Biochemist: The target is a tail assembly chaperone from Bacillales: MEITYNGRKLELSFGFKALNAIDRKLGVEAEQMKFGMGLQSTIPFVLQGNPITLGEYIIAMTSHHKKHPTENDILDVLDDIAENQGLIEFAEELVETLGKRPSTQSLVPDRFKPAKKDNKKK

The starting minibinder is: GLAEAEAAAERVREAFEAGDDEEFLRLLGDFARVLGFDEATTERIVERVRTDIGALTQVRYYLDKALDAGKFTEADAERFRELFRLLAQ

Backbone model:
């Protein structure tokens, strides 16, 4: 899964570092955390196509690249996504990808998890 | 001891920052064993972090609190033991 930034394709990371960055930034920063809350609390906003939330996910998931989107230019990235794919379609692809990973699979709606072969065929 | 626990915690954070998720999980297991958890409990802790991103976030938060303070204390070690008991449930 990738975005276009300044004419370049950047792959999104779904590794622990990117997921932790989202979970911390969008979670409760001023309170003691026993669990990560940023991903759990904001996935519904991602699915609504909320550009602020999508922007934060994209920034965190591309931060491993030397040149990557920031708060100052993320709107250009979001406009490109909206024009070439659609924000909702991109958001659903992002959440579907989260549903394939063990660390985030429980956080997404069932429709975004891989279909179980024996269950779904019946 | 505390010096061994601090070194194990530092290795966990270094692997996390390197983006090496499998090494991070392996070293997390080593850290749990240094804190006194048996093999079965250690496996549950690591599996919880592998399958629950909230658990990962809590581990990272505790690592930063303990290691950024400049000296890893017995209170830090006990806070990790409390966290790991919760994660092993």
């Amino acid at each position: 899964m990738e975005i276009t930034y300044n004419g370049r394709k950047l792959e999104l990371s779904f590794g622990f570092k990117a997921l932790n960055a989202i979970d911390r930034k969008l979670g409760v920063e001023a309170e003691q955390m026993k669990f990560g809350m940023g991903l759990q609390s904001t996935i519904p906003f991602v699915l609504q196509g909320n550009p602020i939330t999508l922007g934060e996910y994209i920034i965190a998931m591309t931060s491993h690249h030397k040149k990557h989107p920031t708060e100052n230019d993320i709107l250009d990235v979001l406009d490109d996504i909206a024009e070439n794919q659609g924000l909702i379609e991109f958001a659903e692809e992002l959440v579907e990808t989260l549903g394939k990973r063990p660390s985030t699979q429980s956080l997404v709606p069932d429709r975004f998890k891989p279909a179980k072969k024996d269950n779904k065929k019946k | 001891g505390l010096a061994e626990a601090e070194a194990a915690a530092e290795r966990v954070r270094e692997a996390f920052e390197a983006g090496d998720d499998e090494e991070f999980l392996r070293l997390l297991g080593d850290f749990a064993r240094v804190l006194g958890f048996d093999e079965a409990t250690t496996e549950r802790i690591v599996e919880r972090v592998r399958t629950d991103i909230g658990a990962l976030t809590q581990v990272r938060y505790y690592l930063d609190k303990a290691l950024d303070a400049g000296k890893f204390t017995e209170a830090d070690a006990e806070r990790f033991r409390e966290l790991f008991r919760l994660l092993a449930q």

All structures and binding effects discussed here are predictions, not measurements.

With valine in place of the binder's Thr51 and phenylalanine in place of Ile53, does it still hold the target as well?

Structural biologist: No, it is predicted to hold less well. Ile53, in binder helix 4, packs against target Leu19, Leu39 and Ser103, while Thr51 only grazes the target. The variant has no reliable pose. Phenylalanine may be too bulky, but either mutation could be responsible.

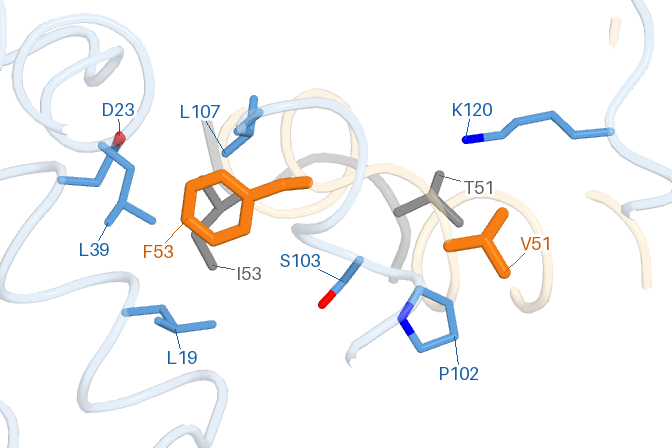
Phenylalanine in place of Ile53 and valine in place of Thr51 near target Leu19, Leu39 and Ser103, with old side chains gray, new ones orange and target residues blue. Only one of the repeated predictions is pictured each time, with dashes for its possible hydrogen bonds; a bond that most other predictions lack is treated as absent in the text.

Biochemist: If built, would a binder with leucine in place of Asp52 beat the parent sequence, our best so far?

Structural biologist: Probably not; it is predicted to fall far short. This loop aspartate only brushes target Ser103, so its contacts don't explain the loss.

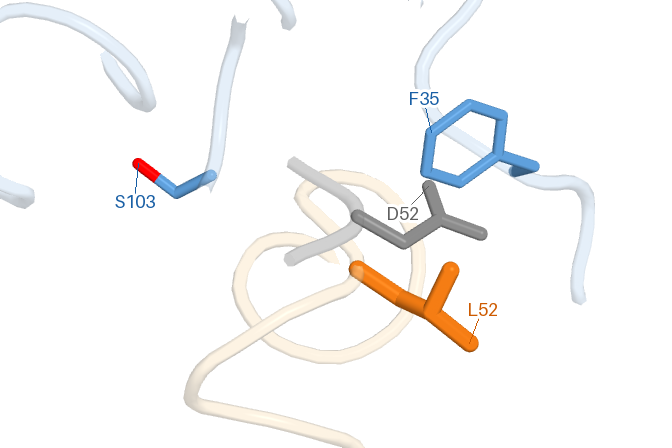
Leucine in place of Asp52, near target Phe35 and Ser103.

Biochemist: Are methionine in place of Ile53 and histidine in place of Gln58 likely to harm the binder?

Structural biologist: Yes, severely, and the modelled placement becomes uncertain. This step may disturb both Ile53's nonpolar packing and Gln58's hydrogen bonds to the backbone of target Met33 and Lys34.

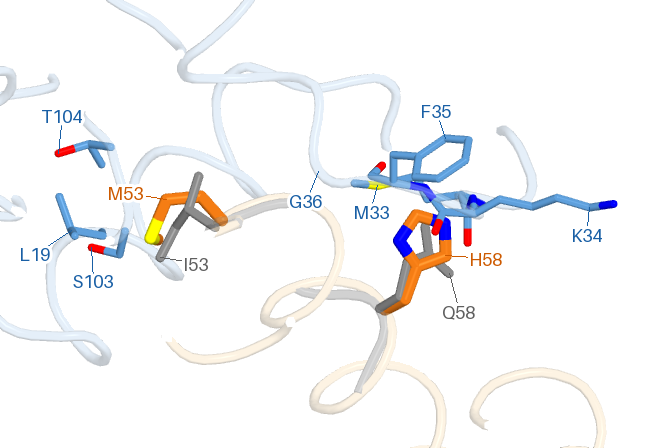
Methionine in place of Ile53 and histidine in place of Gln58, overlaid on the parent pose near target Leu19, Met33 and Lys34.

Biochemist: Would the binder hold more firmly with tyrosine in place of Phe24 and histidine in place of Ile53?

Structural biologist: No, far less firmly, by prediction. Phe24, in binder helix 2, rests against target Phe16. Both mutations add polarity at hydrophobic contacts, which may be why no convincing complex emerges.

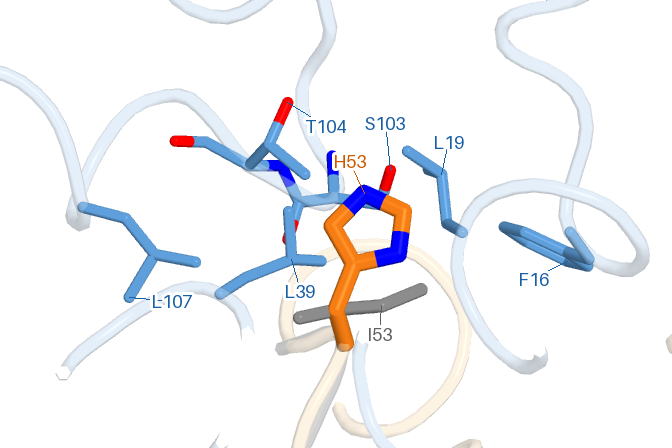
Histidine in place of Ile53, overlaid on the parent pose near target Phe16, Leu19 and Leu39.

Biochemist: Does the binder hold as well with arginine in place of Gly54 and serine in place of Ala55?

Structural biologist: No, the predicted hold is weaker, with no clear pose. Gly54 skims target Asp23, Phe35 and Gly36, perhaps leaving little room for arginine. Binder Ala55 has no steady contact, though serine could weaken its helix.

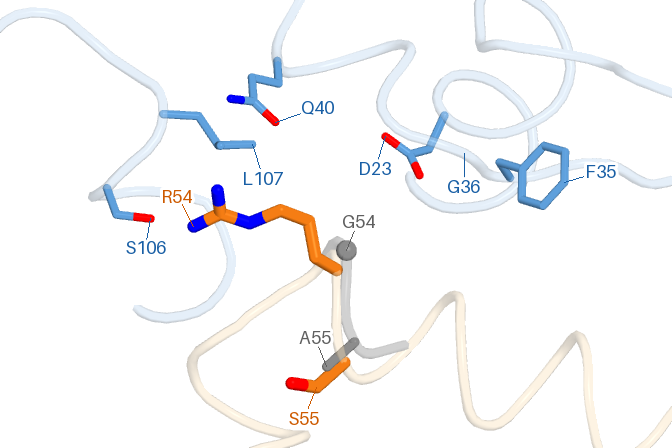
Arginine in place of Gly54 and serine in place of Ala55, near target Asp23, Phe35 and Gly36.

Biochemist: Would a binder with methionine in place of Leu25 and tyrosine in place of Leu56 outdo the parent sequence?

Structural biologist: Probably not; it is expected to trail badly. Both leucines lie against target Phe16, and their replacements may fit that ring poorly, though the new contacts are uncertain.

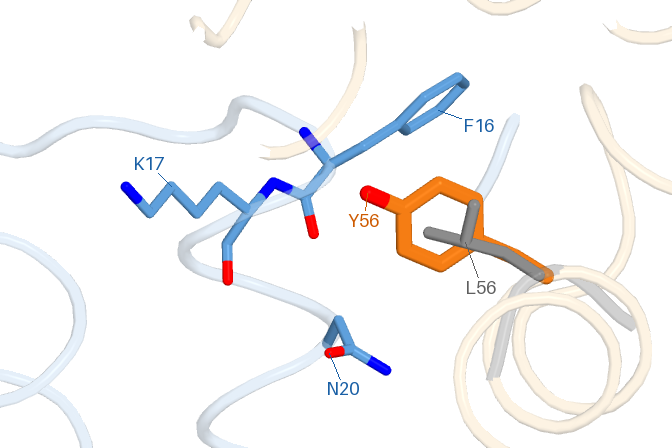
Tyrosine in place of Leu56, overlaid on the parent pose near target Phe16, Lys17 and Asn20.

Biochemist: Is arginine in place of the binder's Thr57 likely to hurt binding?

Structural biologist: Yes, it is predicted to. Threonine hydrogen-bonds to target Asn20 and Asp23 and packs against Gly36. Arginine finds no dependable pose and may simply be too long.

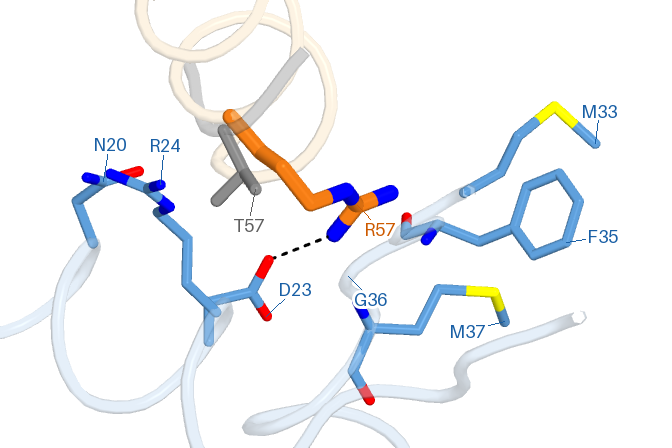
Arginine in place of Thr57, near target Asn20, Asp23 and Arg24.

Biochemist: Would leucine in place of Arg50 and tryptophan in place of Asp64 tighten the binder's grip?

Structural biologist: No, the computed grip is much looser. Arg50, in binder helix 3, makes a backbone hydrogen bond with target Ser103, which leucine could in principle keep. Binder Asp64 hardly reaches target Arg24, so the contacts offer little explanation.

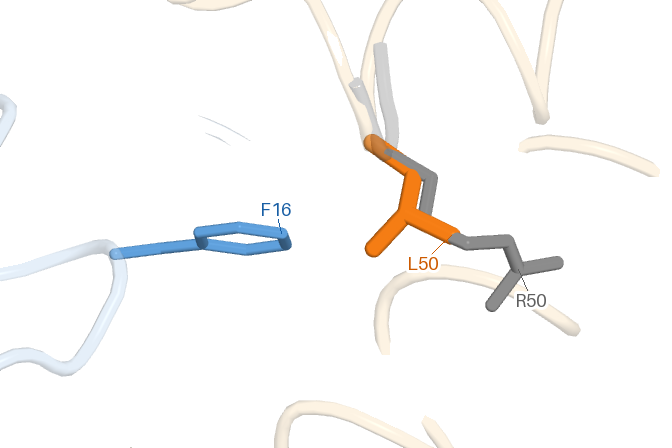
Leucine in place of Arg50, overlaid on the parent pose with target Phe16.

Biochemist: With glutamine in place of Glu17, does the binder hold as well as before?

Structural biologist: No, far less well in the prediction, which cannot place it reliably. Glu17, in binder helix 1, forms a salt bridge and a backbone hydrogen bond with target Lys17. Glutamine is similarly sized but neutral, suggesting that the charge matters.

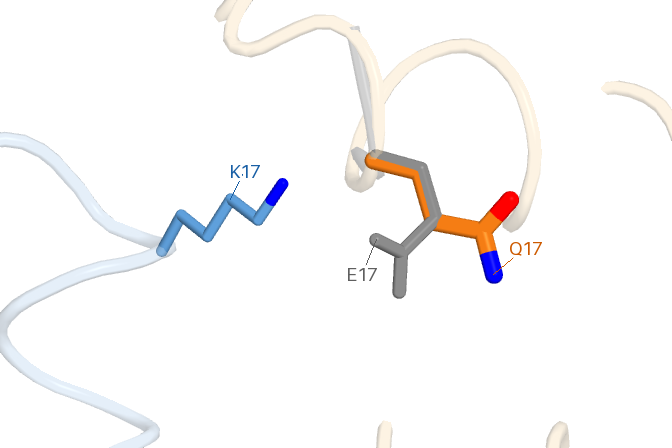
Glutamine in place of Glu17, overlaid on the parent pose beside target Lys17.

Biochemist: Would a binder built with serine in place of Asp21 beat the parent sequence?

Structural biologist: Probably not; predicted binding drops sharply. Asp21, in binder helix 2, touches target Phe16 and hydrogen-bonds to its backbone. Serine leaves the pose unresolved, perhaps because that bond needs the carboxylate.

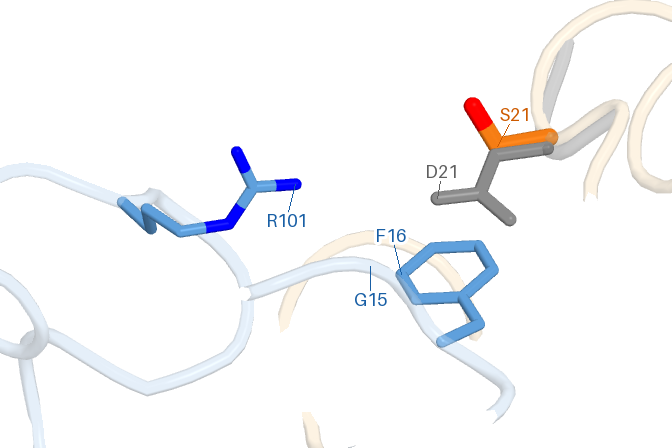
Serine in place of Asp21, overlaid on the parent pose near target Gly15, Phe16 and Arg101.

Biochemist: Are valine in place of Leu56 and lysine in place of Gln58 likely to harm the binder?

Structural biologist: No, they are predicted to help, and both join the parent sequence. Valine keeps the contact with target Phe16. Lysine loses glutamine's hydrogen bonds but still lies against target Phe35, while binder Tyr61 gains contact with target Met33. Better packing may outweigh the lost bonds, though neither mutation can be credited alone.

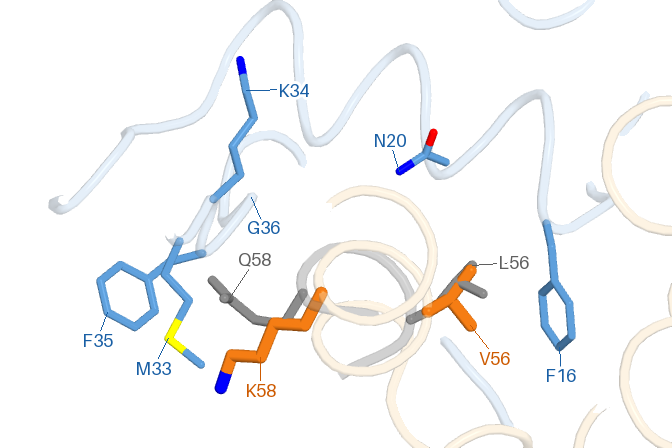
Valine in place of Leu56 and lysine in place of Gln58, near target Phe16, Met33 and Phe35.

Biochemist: Does this binder hold as well with isoleucine in place of Phe24?

Structural biologist: No, its expected hold is far weaker and its placement unclear. A smaller, branched side chain probably cannot reproduce the aromatic contact with target Phe16.

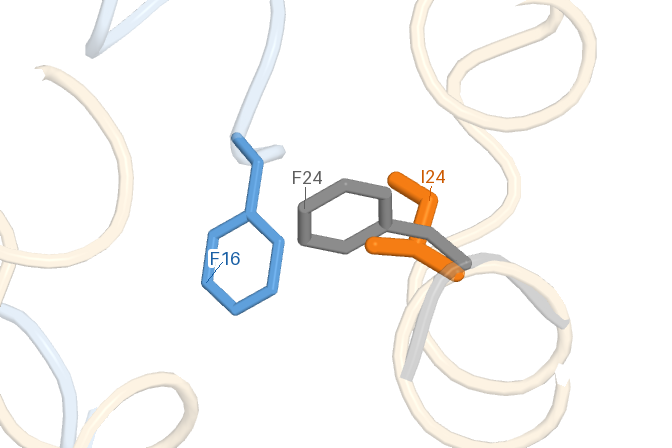
Isoleucine in place of Phe24, overlaid on the parent pose beside target Phe16.

Biochemist: Would a binder with alanine in place of Glu23 and asparagine in place of Asp52 surpass the parent sequence?

Structural biologist: Probably not; they are predicted to be about even, so neither mutation is kept. Binder position 23 has no steady target contact either way, and asparagine grazes target Ser103 as aspartate does.

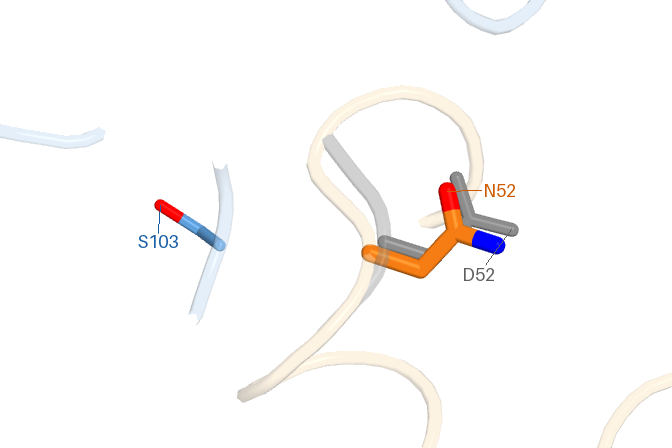
Asparagine in place of Asp52, beside target Ser103.

Biochemist: Are methionine in place of Asp21 and lysine in place of Val49 likely to damage the binder?

Structural biologist: Yes, heavily, with no trustworthy complex predicted. In the current parent sequence, Asp21 bonds to target Phe16's backbone and forms a salt bridge with target Arg101. Methionine's side chain can do neither. Binder Val49 lightly touches target Phe16, so lysine there may also contribute.

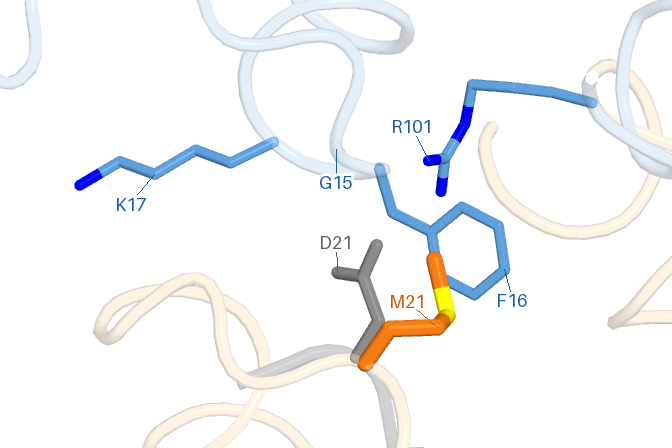
Methionine in place of Asp21, overlaid on the parent pose near target Phe16 and Arg101.

Biochemist: Would the binder hold more firmly with proline in place of Ile53 and isoleucine in place of Arg60?

Structural biologist: No, far less firmly as modelled, and without a settled pose. Ile53 shares a backbone hydrogen bond with target Ser103; proline lacks an amide hydrogen and could disrupt that bond and the surrounding packing. Removing Arg60's positive charge near target Arg24 apparently doesn't compensate.

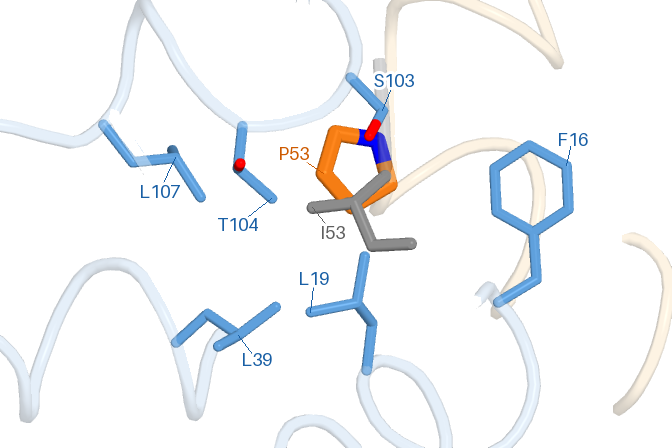
Proline in place of Ile53, near target Leu19, Leu39 and Ser103.

Biochemist: Does the binder keep its hold with phenylalanine in place of Val56 and alanine in place of Asp64?

Structural biologist: No, the computed hold is much poorer. Asp64 has no steady contact, while Val56 sits against target Phe16. The new arrangement is uncertain, but a ring may crowd this spot, as the earlier tyrosine step also suggests.

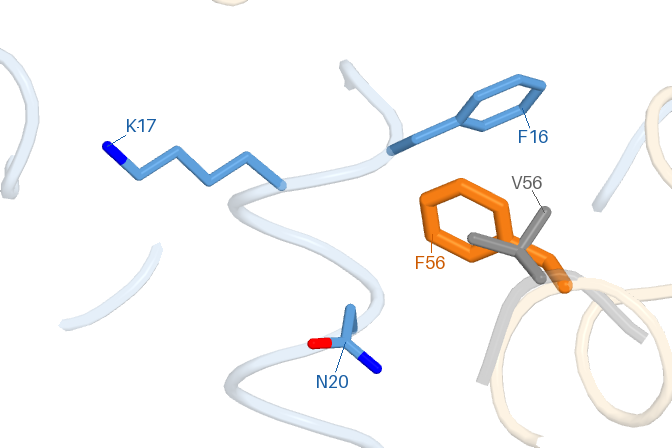
Phenylalanine in place of Val56, overlaid on the parent pose near target Phe16, Lys17 and Asn20.

Biochemist: If built, would a binder with asparagine in place of Asp52 and lysine in place of Arg60 beat the parent sequence?

Structural biologist: Most likely, yes; predicted binding improves, and both are kept. Asparagine's earlier showing in a neutral pair points tentatively to lysine. The contacts don't explain the gain: asparagine still brushes target Ser103, lysine remains near the like-charged target Arg24, and binder Tyr61 loses target Met33.

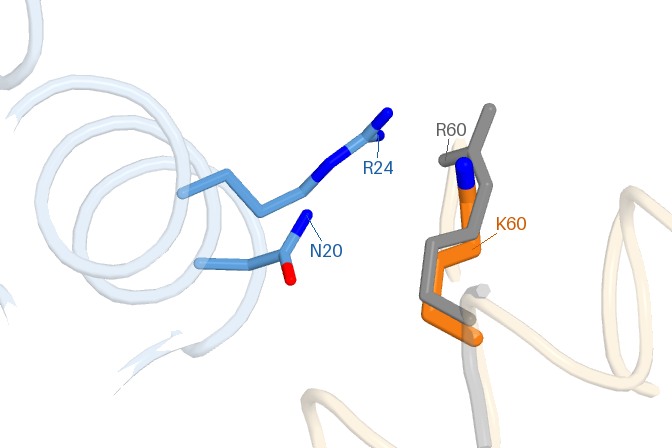
Lysine in place of Arg60, near target Asn20 and Arg24.

Biochemist: Would leucine in place of Thr57 give the binder a firmer hold?

Structural biologist: Yes, far firmer by prediction, and it is kept. Threonine's hydrogen bonds to target Asn20 and Asp23 give way to packing against both residues and target Phe35. Binder Ile53 also gains target Leu107, and binder Lys58 settles against target Phe35. The added nonpolar contact seems worth more than the hydrogen bonds.

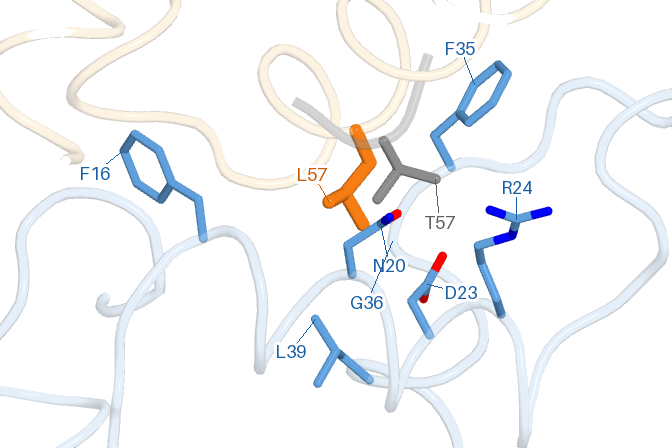
Leucine in place of Thr57, near target Asn20, Asp23 and Phe35.

Biochemist: Which design is best overall?

Structural biologist: The binder carrying Asn52, Val56, Leu57, Lys58 and Lys60, which has a confidently modelled interface and is predicted to bind far better than the start: GLAEAEAAAERVREAFEAGDDEEFLRLLGDFARVLGFDEATTERIVERVRTNIGAVLKVKYYLDKALDAGKFTEADAERFRELFRLLAQ

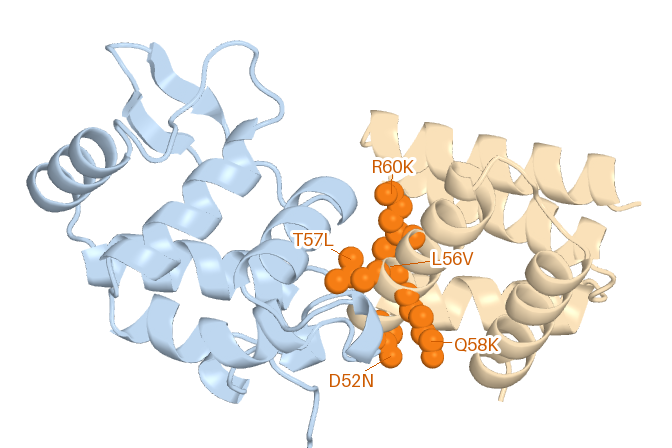
The final complex, with the target pale blue, the binder pale orange and side chains that differ from the start as orange spheres.

Biochemist: What does this target want from a binder?

Structural biologist: The predictions favor a close hydrophobic fit around target Phe16, with an aromatic ring at binder position 24 and aliphatic side chains at 25, 53 and 56. Binder Ile53 also reaches target Leu19 and Leu39 and, like binder Arg50, bonds backbone to backbone with target Ser103. They favor acids at binder positions 17 and 21, facing target Lys17 and Arg101, and leucine at 57, joining binder Lys58 and Tyr61 against target Phe35.

In the binder, they disfavor neutralizing either acid, leucine at 52 and arginine at 57. Replacing Ile53 or putting a ring at 56 also looks unfavorable, although that evidence comes only from paired mutations.